Scientist: The starting design is a nanobody against a DsbA family protein from Streptomycetaceae.

Target: MTDASLPRLEFWCDLQCPDCRTALDDVRALRSGYGDEFRIELRHFPLEKNKHAYAAAQAAEEAFAQGNGWAYVEALLERTEELGRDGEKTLLAVAADLGLDADEVDTALIDGRHTLLVDADQAEGRAIGVTGTPTYVIAGQRLDGGKSQEGLRARIVELIEKNRS

Nanobody: QVQLQESGGGLVQAGGSLRLSCAASGSISSTTPMGWYRQAPGKQREFVAISSVAYSRYAGSVKGRFTISRDNAKNTVYLQMNSLEPEDTAVYYCNVFYLGQHYWGQGTQVTVSA

Numbering each chain sequentially, how does it sit?

Colleague: Mostly against helices. CDR1 and CDR3 flank the target's R113, while CDR2 reaches from the target's F64 and L117 to a strand carrying E41. All structures and binding changes here are computed, not measured.

Scientist: Briefly: Y to Q at position 58 with Y to I at position 98, and binding?

Colleague: The pair is predicted to impair it. The binder's Y58 only grazes the target's E124, while Y98 in CDR3 rests against the target's D111 and R113. The variant cannot be placed reliably, and either change could be responsible.

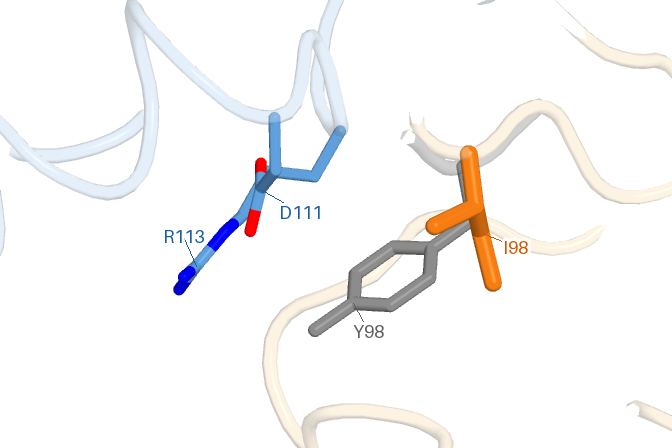
Y to I at position 98 near the target's D111 and R113, with the old side chain gray, the new orange and target residues blue. Each close-up shows one of several predicted models, with close polar atoms joined by dashes; the text goes by what most predictions agree on, which may be fewer bonds.

Scientist: Is binding gained or reduced with F to S at position 97?

Colleague: Reduced, in the prediction. This CDR3 ring lies against the target's G112, T115 and L116. Serine only skims them, and the binder's Y98 loses its packing against R113. The patch probably needs a larger nonpolar surface.

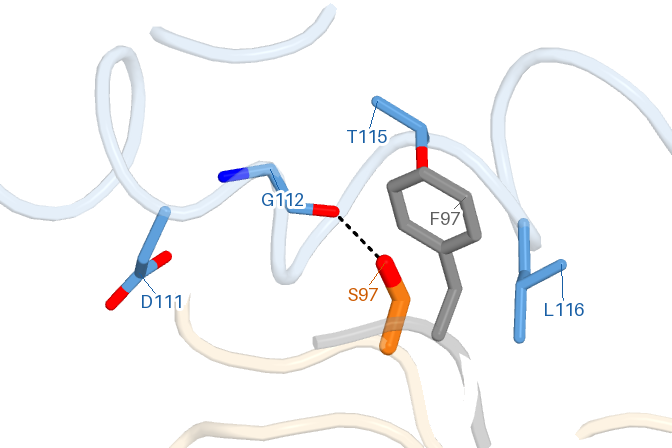
F to S at position 97, with the target's D111, G112, T115 and L116.

Scientist: Tell me plainly whether R to N at position 57 with V to F at position 96 helps or harms.

Colleague: It harms predicted binding badly. R57 in CDR2 forms salt bridges with the target's E41 and D121 and hydrogen-bonds to its L42 backbone; the binder's V96 just brushes the target's L116. No dependable pose emerges. Asparagine lacks arginine's reach and charge, though the added phenylalanine may also matter.

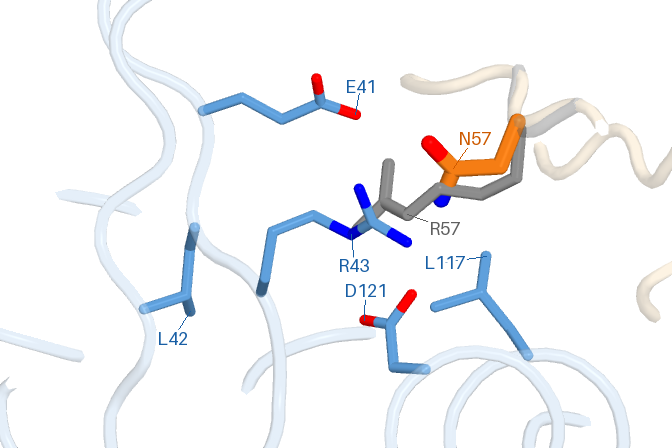
R to N at position 57, overlaid on the parent's pose, near the target's E41, L42 and D121.

Scientist: Is this binder improved by S to Q at position 29 with T to Y at position 32?

Colleague: It appears not; predicted binding worsens. Both small CDR1 residues touch the target's R113, with S29 hydrogen-bonding to it. Larger ones may crowd that arginine, but the variant's placement is uncertain.

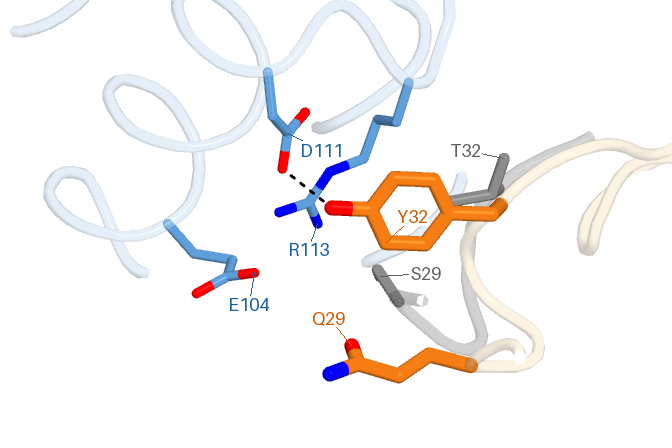
S to Q at position 29 and T to Y at position 32, near the target's D111 and R113.

Scientist: How does T to W at position 32 with Y to V at position 55 compare with the parent sequence?

Colleague: It is expected to bind much more weakly, with no trustworthy pose. Tryptophan adds bulk beside the target's R113. In CDR2, valine removes a ring that meets the target's E61, F64 and L117, and a hydroxyl that bonds to E61. Either could be costly.

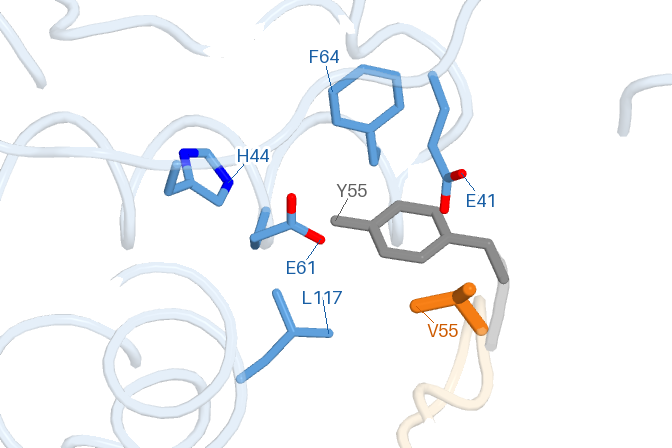
Y to V at position 55, with the target's E61, F64 and L117.

Scientist: Up, down, or flat: binding after S to E at position 29?

Colleague: Sharply down, as modelled. Glutamate might seem a natural partner for the target's R113, but the model finds no convincing arrangement. Serine's short hydrogen bond perhaps suits the space better than a long side chain does.

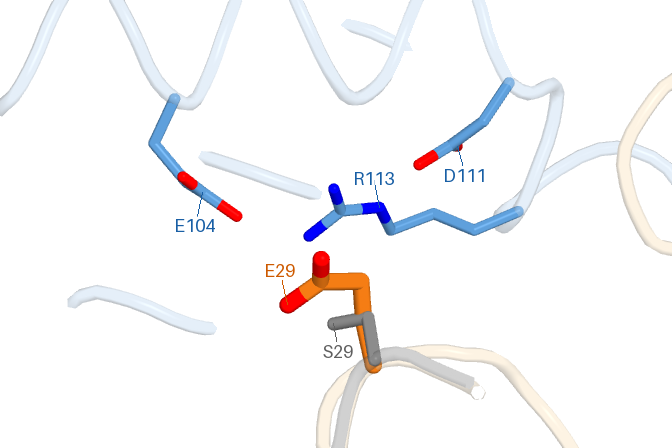
S to E at position 29, overlaid on the parent's pose, near the target's E104, D111 and R113.

Scientist: Briefly: S to A at position 52, and binding?

Colleague: Predicted binding is greatly impaired, and the pose becomes unreliable. This CDR2 serine hardly reaches the target's L117, so its contacts don't explain the loss. Its hydroxyl might support the loop's shape.

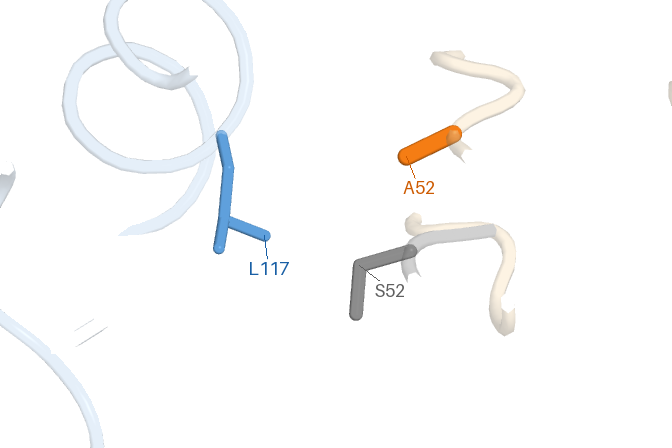
S to A at position 52, beside the target's L117.

Scientist: Is binding gained or reduced with S to R at position 29 and R to I at position 57?

Colleague: Greatly reduced, by prediction. One change brings positive charge near the target's R113; the other removes the partner of its E41 and D121. Both look unfavorable, but they aren't separated here, and the new contacts are uncertain.

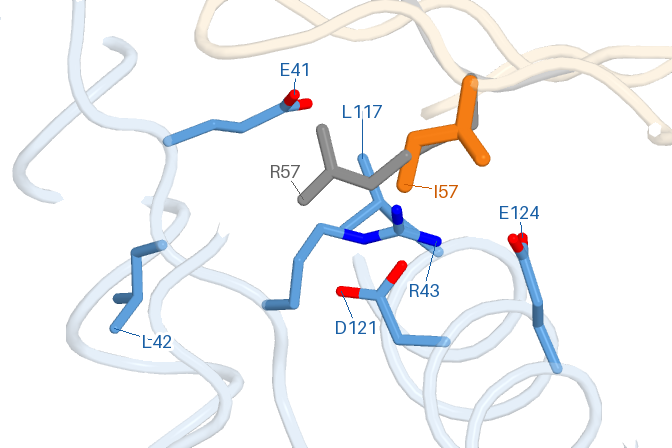
R to I at position 57, overlaid on the parent's pose, near the target's E41, R43 and D121.

Scientist: Does P to Q at position 33 with Y to K at position 98 help or harm?

Colleague: It is predicted to harm considerably, leaving no credible pose. P33 in CDR1 rests against the target's H114. Lysine at 98 might repel the target's R113 despite the acidic D111 nearby, though the glutamine could equally be responsible.

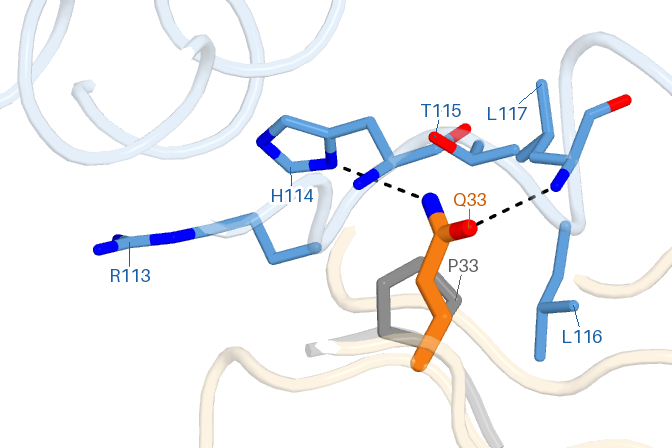
P to Q at position 33, near the target's R113, H114 and L117.

Scientist: Is the binder improved by V to M at position 53?

Colleague: It appears not; computed binding is far worse. This CDR2 valine nestles against the target's A65, and methionine may be too long there, though no firm pose confirms that. The parent sequence is still the starting design.

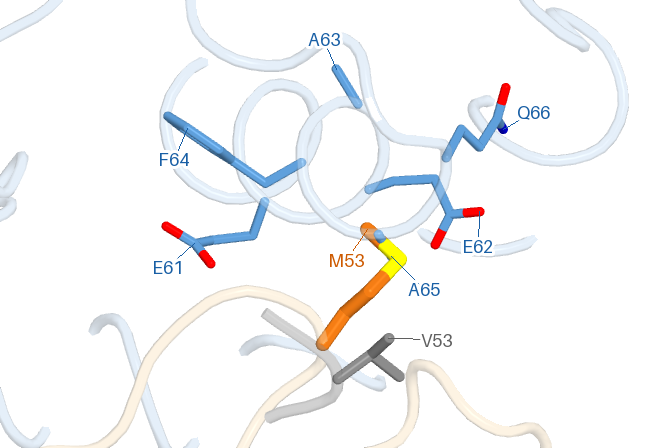
V to M at position 53, overlaid on the parent's pose, near the target's E62, F64 and A65.

Scientist: Describe how N to D at position 95 with Y to L at position 98 compares with the parent sequence.

Colleague: It is predicted to bind more tightly, and becomes the parent sequence. In CDR3, L98 keeps tyrosine's contacts with the target's D111 and R113, so an aromatic ring seems unnecessary. D95 touches the target's L116 more lightly than asparagine does, and the binder's F97 loses its packing against G112. These contacts don't explain the gain, and neither change can be credited alone.

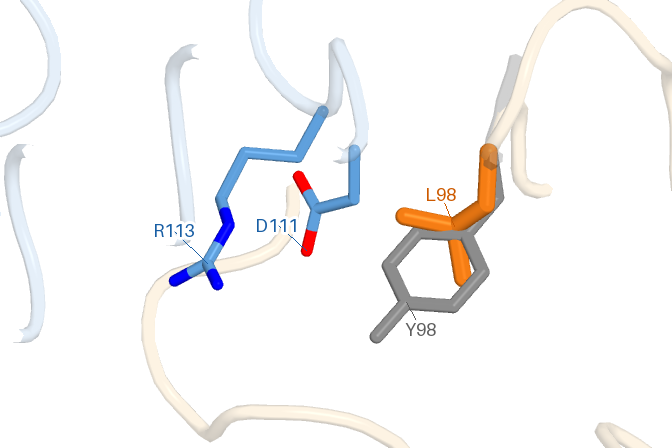
Y to L at position 98, with the target's D111 and R113.

Scientist: Up, down, or flat after L to R at position 99?

Colleague: Far down, in the prediction. L99 in CDR3 leans against the target's D111, and their backbones share a hydrogen bond. Arginine could in principle pair with that aspartate, yet the variant has no reliable placement. Leucine's packing may help hold the backbones together.

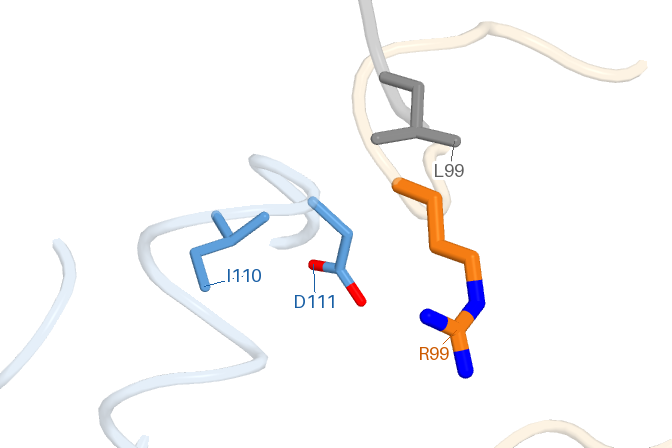
L to R at position 99, overlaid on the parent's pose, near the target's I110 and D111.

Scientist: Briefly: L to W at position 98, and binding?

Colleague: It impairs predicted binding. Tryptophan still meets the target's D111 and R113, but contacts shift elsewhere. The binder's T31 loses its hold on the target's E62 and A65, and its K63 loses a salt bridge to E124. Gains, including a bridge from the binder's R57 to E61, apparently don't compensate. The large ring may nudge the whole nanobody.

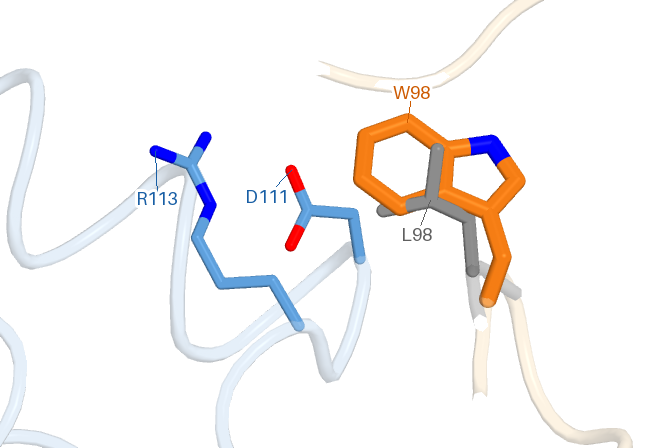
L to W at position 98, with the target's D111 and R113.

Scientist: Is binding gained or reduced with T to S at position 31 and F to Y at position 97?

Colleague: Neither; predicted binding is about the same, so the parent sequence stays. S31 in CDR1 keeps the hydrogen bonds to the target's E62 and R113 but gives up packing against E62 and A65. Y97 covers the target's T115 and L116 as phenylalanine does. Retaining the hydroxyl and the ring plausibly preserves what matters.

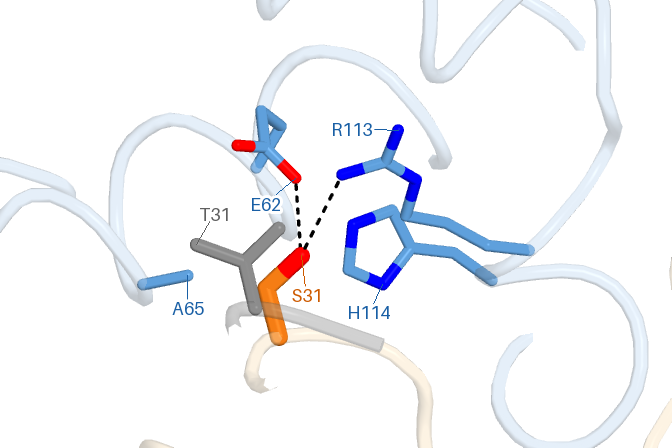
T to S at position 31, with the target's E62, A65 and R113.

Scientist: Tell me plainly whether P to D at position 33 helps or harms.

Colleague: It helps predicted binding greatly, and is kept. D33 still rests against the target's H114, but now hydrogen-bonds to it and to the R113 backbone. The binder's Y55 also gains packing against the target's E41, and its R57 against L117. Proline lacks a backbone NH, so replacing it may enable the backbone bond. Glutamine has that NH too, but its variant also carries K98, so aspartate's own contribution remains uncertain.

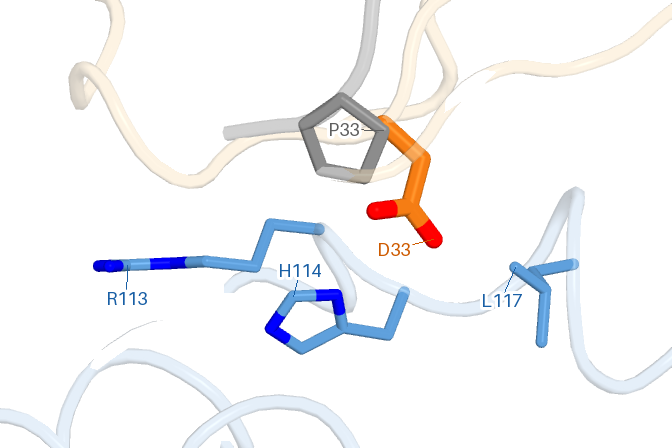
P to D at position 33, with the target's R113, H114 and L117.

Scientist: Which design comes out best overall?

Colleague: The one combining P to D at position 33, N to D at position 95 and Y to L at position 98. Its modelled interface is confident, and its predicted binding far exceeds the starting design's.

Final sequence: QVQLQESGGGLVQAGGSLRLSCAASGSISSTTDMGWYRQAPGKQREFVAISSVAYSRYAGSVKGRFTISRDNAKNTVYLQMNSLEPEDTAVYYCDVFLLGQHYWGQGTQVTVSA

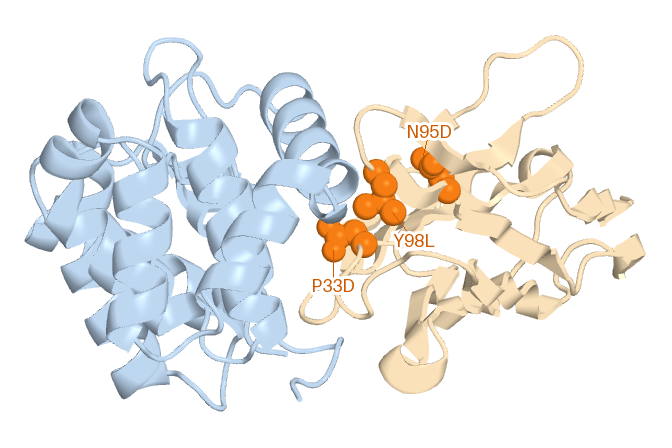
The whole final complex, target pale blue and binder pale orange, with side chains that differ from the start as orange spheres.

Scientist: What does this target want from a binder?

Colleague: The predictions favor short polar residues around the target's R113 and H114: serine at binder position 29, a small hydroxyl at 31 and, most clearly, aspartate at 33. They favor a ring at 97 over the target's T115 and L116, and leucines at 98 and 99 against D111, with D95 accompanying L98. In CDR2 they favor keeping S52 and the compact V53. Y55 against the target's F64 and R57 bridging its E41 and D121 also look worth keeping, as does a small residue at 32, though that evidence comes from paired changes.

They argue against long side chains at 29 and 53, serine at 97, tryptophan at 98 and arginine at 99. An opposite charge nearby on the target is not, by itself, enough to make a change favorable.